Designing a minibinder against a Verrucomicrobiota plasmid stabilization protein

The site on this plasmid stabilization protein from Verrucomicrobiota posed a mixed chemical problem. Aromatic and aliphatic side chains lay among acidic and basic ones, spread over helices and a strand, so a binder had to cover nonpolar surface without leaving charges or backbone groups unpaired. All structures and binding effects described here were computed, and however reasonable they look, none was measured.

The target sequence, possibly one domain of the protein: MKFHFHAGARRDLKRSYSWYQKHSDRAASEFLEEVSATLDKISSTPGNFHPVTKQGKARAVRVDRYPFNLIYLPSATNVIIIAVAHDKRRPDYWQRRID

The starting minibinder, 94 residues long: QESEENRRKLRELIKELKRLILELIIFSKPPLVFNMNEDVGSLRSDEPDRFRVELETSNGRLSFELKADPNESQRELRRSIKAAFKRIAKRLRQ

Predicted starting complex, target first:
Amino acid sequence: MKFHFHAGARRDLKRSYSWYQKHSDRAASEFLEEVSATLDKISSTPGNFHPVTKQGKARAVRVDRYPFNLIYLPSATNVIIIAVAHDKRRPDYWQRRID
Amino acid sequence: QESEENRRKLRELIKELKRLILELIIFSKPPLVFNMNEDVGSLRSDEPDRFRVELETSNGRLSFELKADPNESQRELRRSIKAAFKRIAKRLRQ
């Protein structure tokens, strides 16, 4: 399974990682471990998670134990991660990344 | 059963490596399509025998493979991963 992080998703991930790192390097590492486990879930079943656009192009999957969802565009061999979306961010802030 | 113990050690090291790859994605210049493959050839277990990573960058492709080895200590394996990670990080900064 090939993964591509949109530039906006990289910024989302960097901000979240840095926030946890302020508490400890271990907290940041545990966060990334759970993000990695979420990528594994996408890899196993890329079409299984709920759609978050009207056209059904983008899907969301929960990062377990953390207040984030990964927003992604699925395909059989390629997945584009378009956002690492915090629960408190405005819904759909990532919509313009889909174009 | 030493083979299964080495597979468990490999699984833990694969988790560590996946975290390190995400750190590279965060801090490197843009990439990055990456391809991750686990468990090629395991017949008896959900646990991986090997883990293969391929990174596609503006400077070309980088690849490496981790494999369970019954003769390799956990300390040696962690050193090998750290060295591989440093080489990958250096190439991604170029």

The starting binder met the target with its first helix, its first strand and the loop between them. On the helix, L22, I25, I26 and F27 offered nonpolar side chains, while K18 and R19 formed salt bridges with target D40 and E33. On the strand, F34 made a backbone hydrogen bond with target F3. A script chose the mutations, and each trial was built on the running best and compared with it.

Trial 1. K18Q+L22T+I25Y scored far below the starting design and was dropped. All three positions lay on the binder's first helix. K18 had paired with target D40, L22 had nestled among target F5, L32, V35 and S36, and I25 had rested against target F5 and R10. The variant could not be placed reliably on the target. A lost charge, a smaller and more polar side chain at 22 and a bulkier one at 25 were all plausible causes.

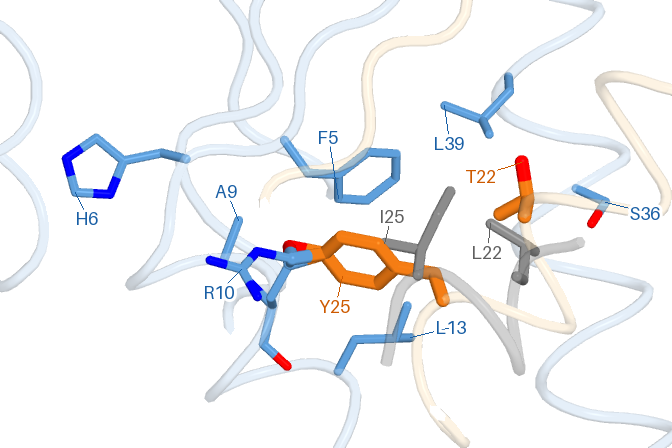
Binder mutations L22T+I25Y, with old side chains in gray and new ones in orange, beside target residues including F5, R10, L13 and S36 in blue. In every panel, a dashed line is a polar contact in that particular model; the text follows the consensus of the predictions, so the two can differ.

Trial 2. F34W was predicted to be harmless but brought no gain, so F34 stayed. On the binder's first strand, phenylalanine had lain against target F3 and F5. Tryptophan kept the backbone hydrogen bond with F3 but made its side-chain contact with target L39. The strand pairing apparently tolerated a larger ring, with one nonpolar contact standing in for the others.

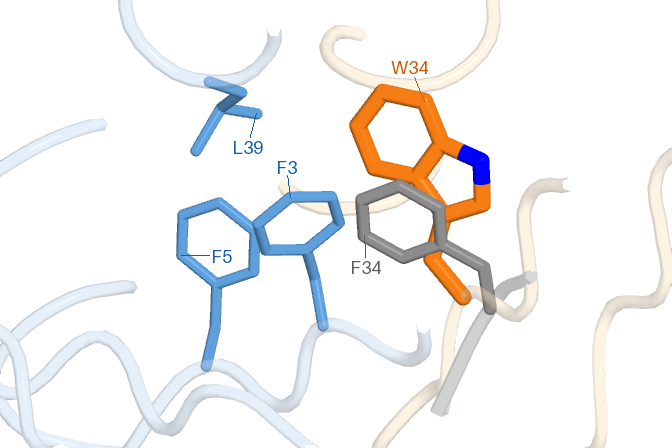
Binder mutation F34W with target F3, F5 and L39.

Trial 3. Q1S+K29P+N35E left the modelled interaction about where it was and was not kept. Binder position 1 had no lasting contact in either form, and loop position 29 only grazed target R10 as lysine or proline. On the binder strand, N35 had touched target K2 and hydrogen-bonded to the backbone of target M1. E35 touched both without that bond, and its negative charge yielded no salt bridge with K2.

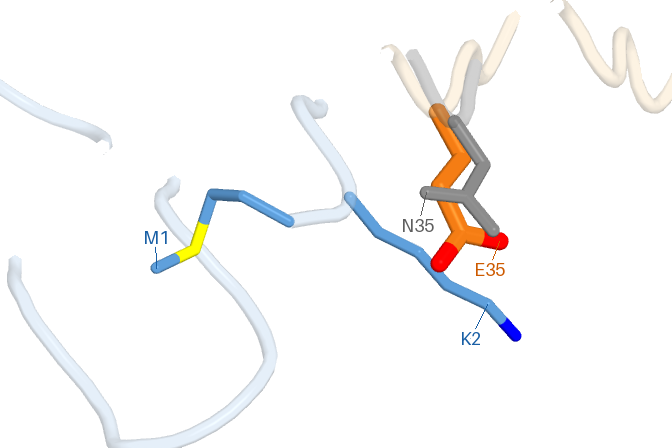
Binder mutation N35E with target M1 and K2.

Trial 4. With L22F+K29F, the modelled interaction became much weaker, and the starting design remained the running best. Binder L22 had been surrounded by target F5, L32, V35 and S36, whereas K29 had only skimmed target R10. No dependable bound arrangement emerged for the variant. A rigid ring may have been too large for the space that leucine filled, although the loop mutation could also have contributed.

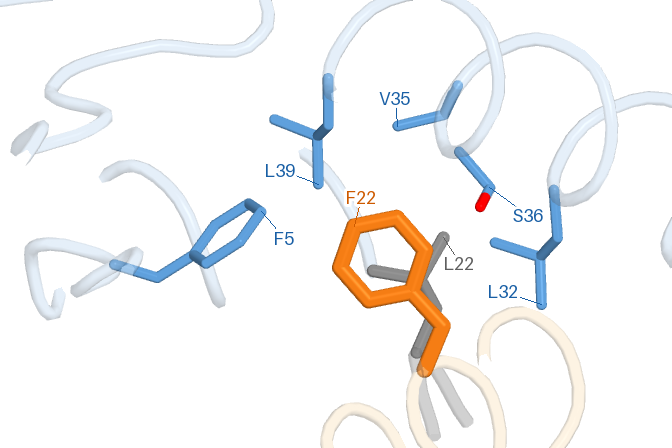
Binder mutation L22F with target F5, L32, V35, S36 and L39.

Trial 5. K18L+L22F+F34L was predicted to be very harmful and was discarded. It removed the binder lysine that paired with target D40, enlarged the leucine beside target F5 and V35, and took away the ring that met target F3 and F5. The position of the variant was too uncertain for new contacts to be read. Sharing L22F with trial 4 added to the suspicion of crowding at 22, without isolating it.

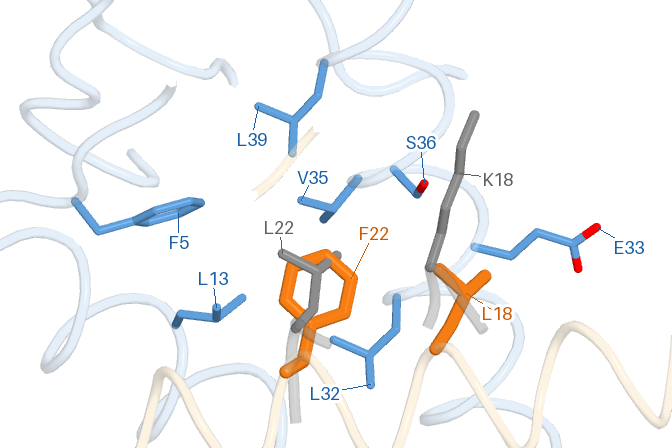
Binder mutations K18L+L22F with target residues including F5, L32, V35, S36 and L39.

Trial 6. I25Q+L32T scored below the running best and was set aside. Binder I25 had covered target F5 and R10, with a backbone hydrogen bond to R10, while binder L32 on the first strand had brushed target F3, H4 and F5. Both replacements were more polar, and the variant had no trustworthy placement. Polar groups pay a price for leaving water, which may have gone unrepaid near the target's aromatic rings.

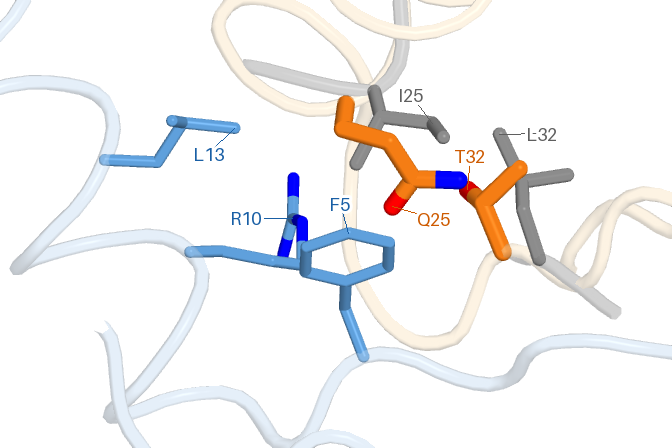
Binder mutations I25Q+L32T with target F5, R10 and L13.

Trial 7. L13I+I14V+K18Y was predicted to be helpful and became the running best. On the binder helix, position 13 stayed clear of the target and V14 just reached target D40. Y18 exchanged the lysine's salt bridge for contact with target F3, S36, L39 and D40 and a hydrogen bond to target S43. Binder K15 also settled against target A37 and D40, while binder R19 lost its packing with target S29, and binder I25 and S28 lost their backbone hydrogen bonds to target R10. Broader coverage by the tyrosine was the likeliest benefit, though the three mutations were only tested together.

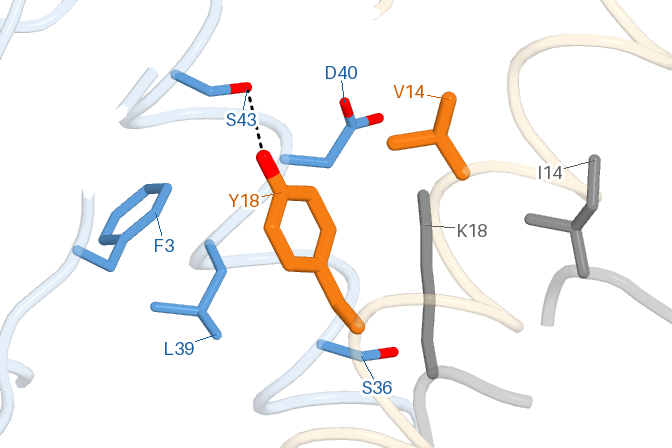
Binder mutations I14V+K18Y with target F3, S36, L39, D40 and S43.

Trial 8. I25V weakened the modelled interaction, so isoleucine was retained. The binder's valine still met target F5 and R10, and the backbone hydrogen bonds from binder positions 25 and 28 to R10 returned. The contacts alone therefore did not explain the decline. Valine is one carbon smaller and less inclined to form a helix, and either property might have mattered.

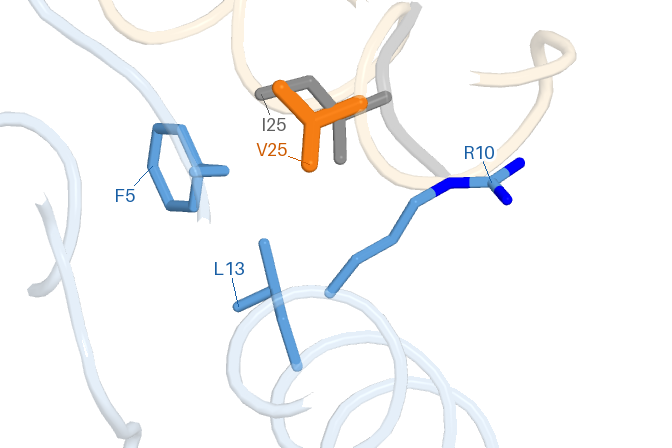
Binder mutation I25V with target F5, R10 and L13.

Trial 9. V33S scored above the running best and was carried forward. At this position on the binder strand, serine touched target K2 and H4 just as valine had, and nearby binder N35 gained a hydrogen bond to the backbone of K2. A small polar side chain may have suited these polar neighbours, or allowed the two strands to settle together more closely.

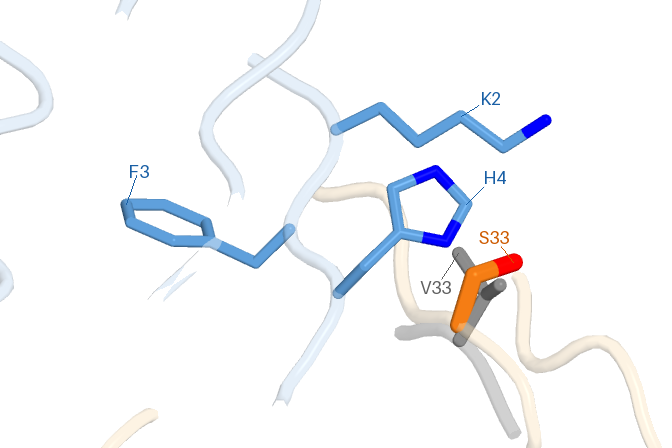
Binder mutation V33S with target K2, F3 and H4.

Trial 10. R19A+F27L+S33K made the modelled interaction far weaker and was rejected. Binder R19 had formed a salt bridge with target E33, hydrogen-bonded to target S29 and leaned on target L32, a reach that alanine could not match. F27L removed the ring beside target Y17, and S33K put a positive charge where serine had faced target K2. Any of these could have hurt, and there was no reliable model of the complex to help distinguish them.

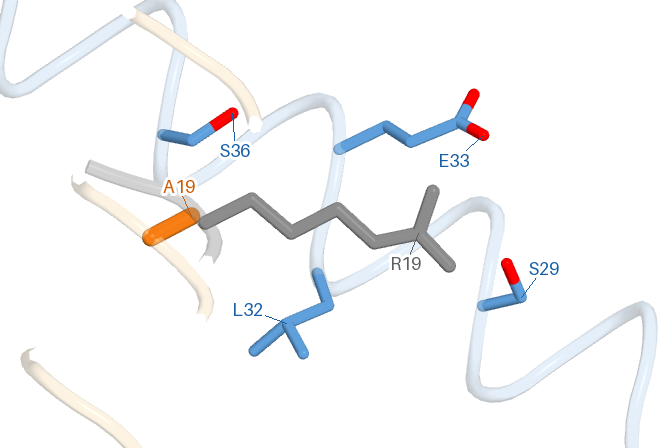
Binder mutation R19A, with the variant laid onto the earlier design's pose, beside target S29, L32, E33 and S36.

Trial 11. K15R+M36V strengthened the modelled interaction, giving a new running best. On the binder helix, R15 kept the lysine's contacts with target A37 and D40 and added a salt bridge with D40. On the strand, V36 only grazed target M1, where M36 had made a backbone hydrogen bond. Binder Y18 also lost its hydrogen bond to target S43. Arginine's long reach and broad charged group suit a carboxylate, making the salt bridge a plausible source of the gain, though M36V may have shared in it.

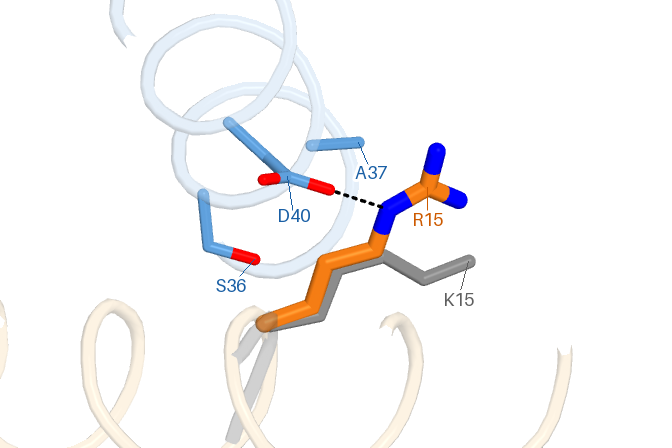
Binder mutation K15R with target S36, A37 and D40.

Trial 12. V14R+R15I+N35F scored about level with the running best and was not adopted. Binder I15 lay against target S36, A37 and D40, while the salt bridge with D40 passed to binder R14. F35 touched target M1 and K2 without the asparagine's hydrogen bond, and binder R19 gained a backbone hydrogen bond to target S36. The result suggested that the positive partner for D40 could come from either helix position.

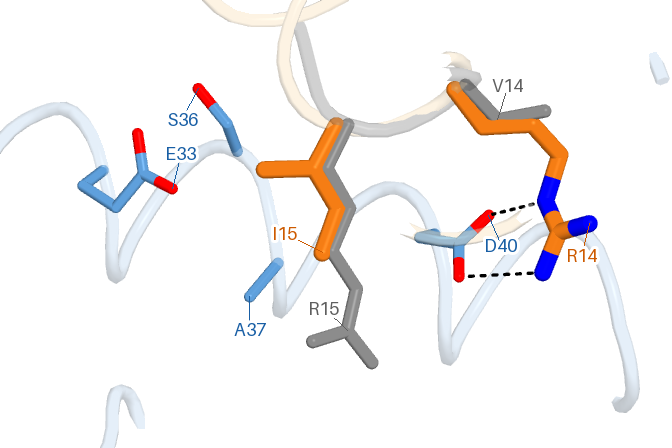
Binder mutations V14R+R15I with target E33, S36, A37 and D40.

Trial 13. I25L was predicted to be harmless, with no advantage, and I25 stayed. In the running best, this binder isoleucine contacted target F5, R10 and L13. Leucine kept F5 and L13 and engaged R10 through a backbone hydrogen bond. Set beside the valine result, this suggested that an aliphatic side chain of isoleucine's size was enough, even with different branching.

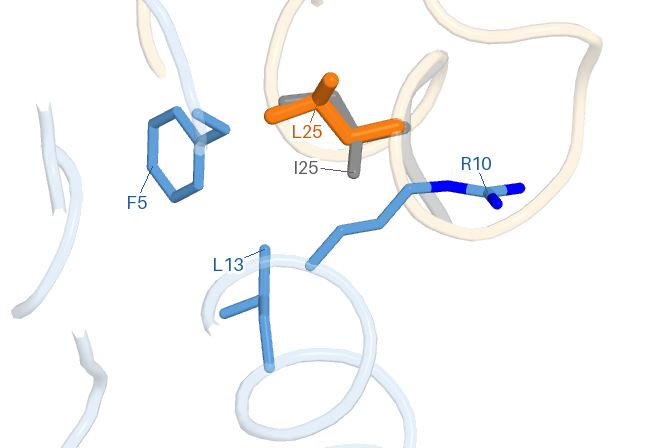
Binder mutation I25L with target F5, R10 and L13.

Trial 14. Y18L made no appreciable difference to the modelled interaction, and tyrosine was kept. Binder L18 still covered target S36, L39 and D40 but no longer reached F3. Hydrogen bonds from binder R19 to target S29 and from binder N35 to target M1 also disappeared. Neither the ring nor the hydroxyl therefore seemed essential at 18, where a sizeable aliphatic side chain served about as well.

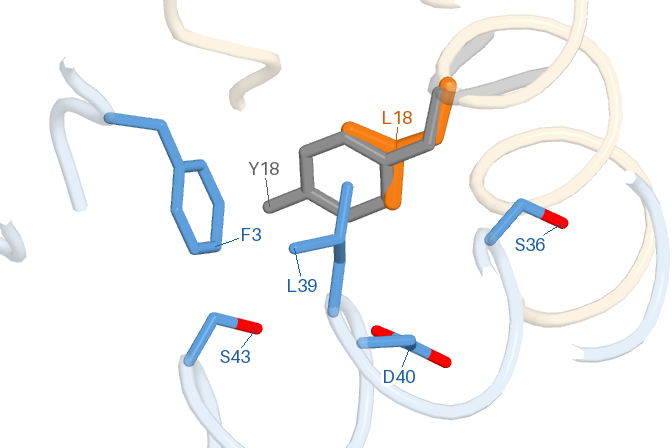
Binder mutation Y18L with target F3, S36, L39, D40 and S43.

Trial 15. E23W+I26Y was predicted to be harmful and went no further. On the binder helix, I26 had fitted among target L13, Y17 and L32. Tyrosine instead met target K14 and Y17 and hydrogen-bonded to target S18 and Q21. Position 23 stayed marginal, with tryptophan skimming target Y17 and L32. Elsewhere, binder F34 reached target L39 and binder R19 lost its bond to target S29. The new polar contacts may not have compensated for withdrawing from the target leucines.

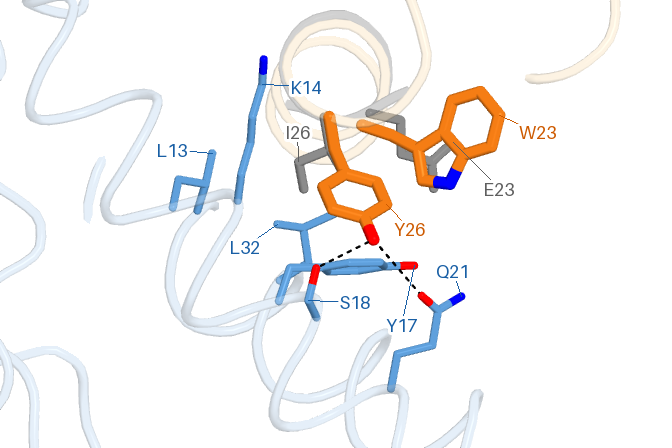
Binder mutations E23W+I26Y with target L13, K14, Y17, S18, Q21 and L32.

Trial 16. Y18A+I26D scored far below the running best, which stood. Alanine removed most of the binder side chain that had covered target F3, S36, L39 and D40, and aspartate introduced a charge where isoleucine had met target L13, Y17 and L32. The variant could not be positioned with any certainty. Lost nonpolar coverage and the cost of burying a carboxylate were both reasonable explanations.

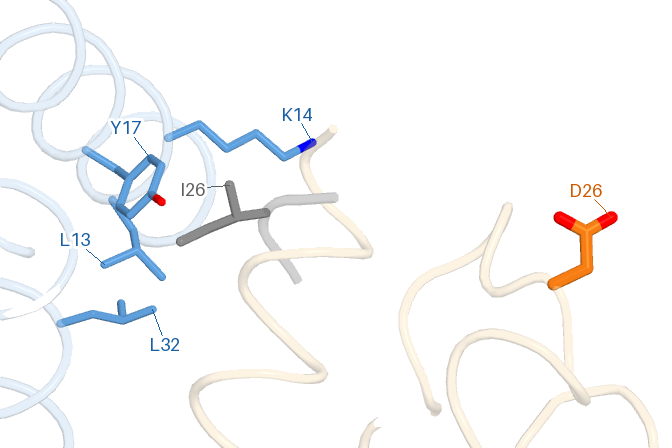
Binder mutation I26D, with the variant laid onto the earlier design's pose, beside target L13, K14, Y17 and L32.

Trial 17. Under Y18F+I26R+R61H, the modelled interaction became much weaker, and none of the three was kept. Binder F18 preserved the tyrosine's contacts, and position 61 on the third strand remained uninvolved. R26 retained target Y17 but lost target L13 and L32. Its neighbours loosened too, with binder L22, I25 and F27 losing target S36, F5 and Y17, respectively. Binder E23 did gain contact with target L32, and binder L32 gained a backbone hydrogen bond with target F5. The pattern pointed to the charge at 26 as the probable cause, though it was not tested alone.

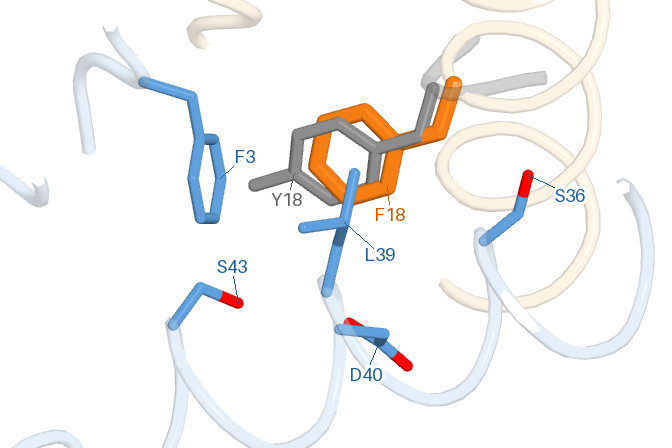
Binder mutation Y18F with target F3, S36, L39, D40 and S43.

Trial 18. P30W scored below the running best, so proline remained. In the binder loop, P30 had rested against target R10, which the much larger tryptophan hardly reached. Binder K29 and P31 gained backbone hydrogen bonds to R10, hinting at a rearranged loop. Proline's compact ring and restricted backbone may have held a shape better suited to this edge of the site.

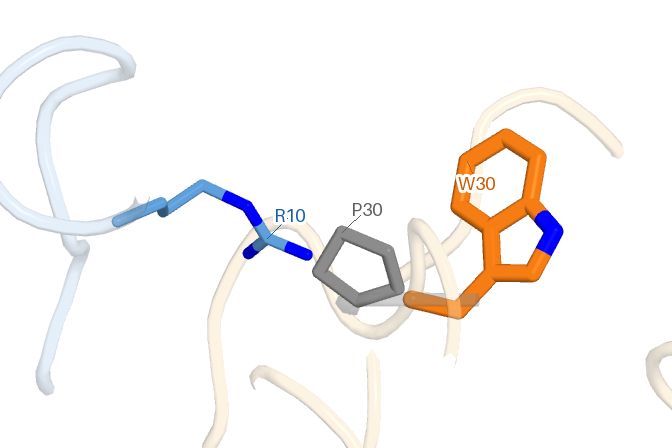
Binder mutation P30W with target R10.

Trial 19. R61E was predicted to be neutral and was not carried forward. Neither arginine nor glutamate at this position on the binder's third strand made a persistent contact with the target. That was consistent with even a reversal of charge having little effect.

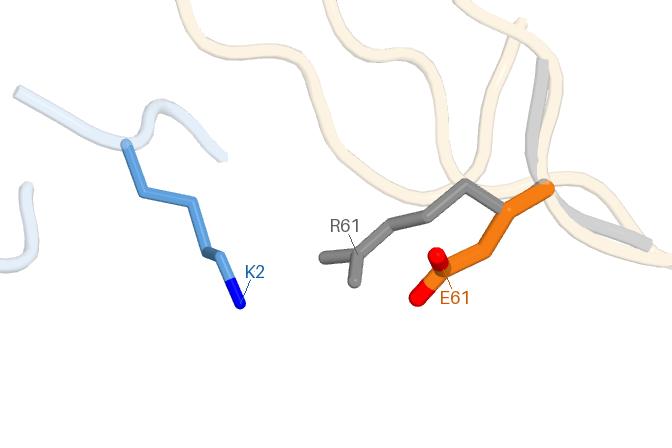
Binder mutation R61E with target K2.

The best design overall came from trial 11 and carried L13I+I14V+K15R+K18Y+V33S+M36V. It scored far above the starting design, and its interface was predicted with confidence.

Its sequence: QESEENRRKLREIVRELYRLILELIIFSKPPLSFNVNEDVGSLRSDEPDRFRVELETSNGRLSFELKADPNESQRELRRSIKAAFKRIAKRLRQ

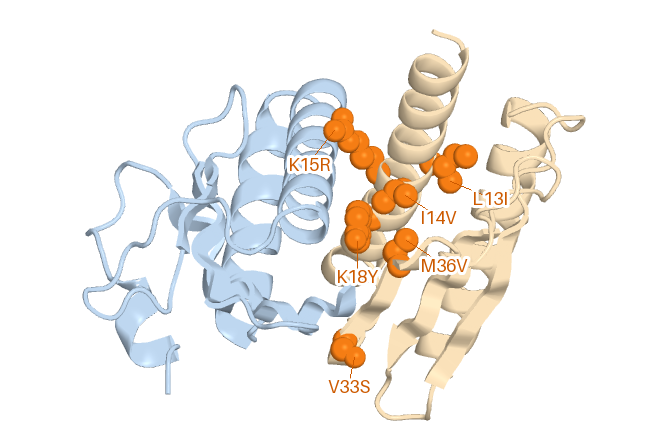
The whole final complex, with the target in pale blue, the binder in pale orange and side chains that differ from the start as orange spheres.

Against this target, the predictions favored a helix with a closely fitted nonpolar face. Binder L22 sat among target F5, L32, V35, S36 and L39, binder I25 met target F5, R10 and L13, and binder I26 met target L13, Y17 and L32, with binder F27 also against Y17. Isoleucine or leucine served at 25, and tyrosine or leucine served at 18, over target S36, L39 and D40.

Around that face, the favored design set positive side chains against the target's acids: binder R11 and R15 with target D40, and binder R19 with target E33. Binder E56 supplied the opposite pairing with target K2. The binder strand made a backbone hydrogen bond with target F3 through position 34, where phenylalanine and tryptophan both served. Serine was preferred to valine at binder position 33, and proline to tryptophan at 30, while 35 and 61 appeared permissive.

The clearest changes to avoid, each predicted to be harmful alone, were shrinking binder position 25 to valine and putting tryptophan at 30. On the less direct evidence of combined mutations, the predictions also disfavored threonine or phenylalanine at 22, glutamine or tyrosine at 25, a charge or tyrosine at 26, and removal of the arginine at 19. Extra hydrogen bonds appeared in several variants that scored lower, so the predictions favored preserving the nonpolar fit first and adding polar partners around it.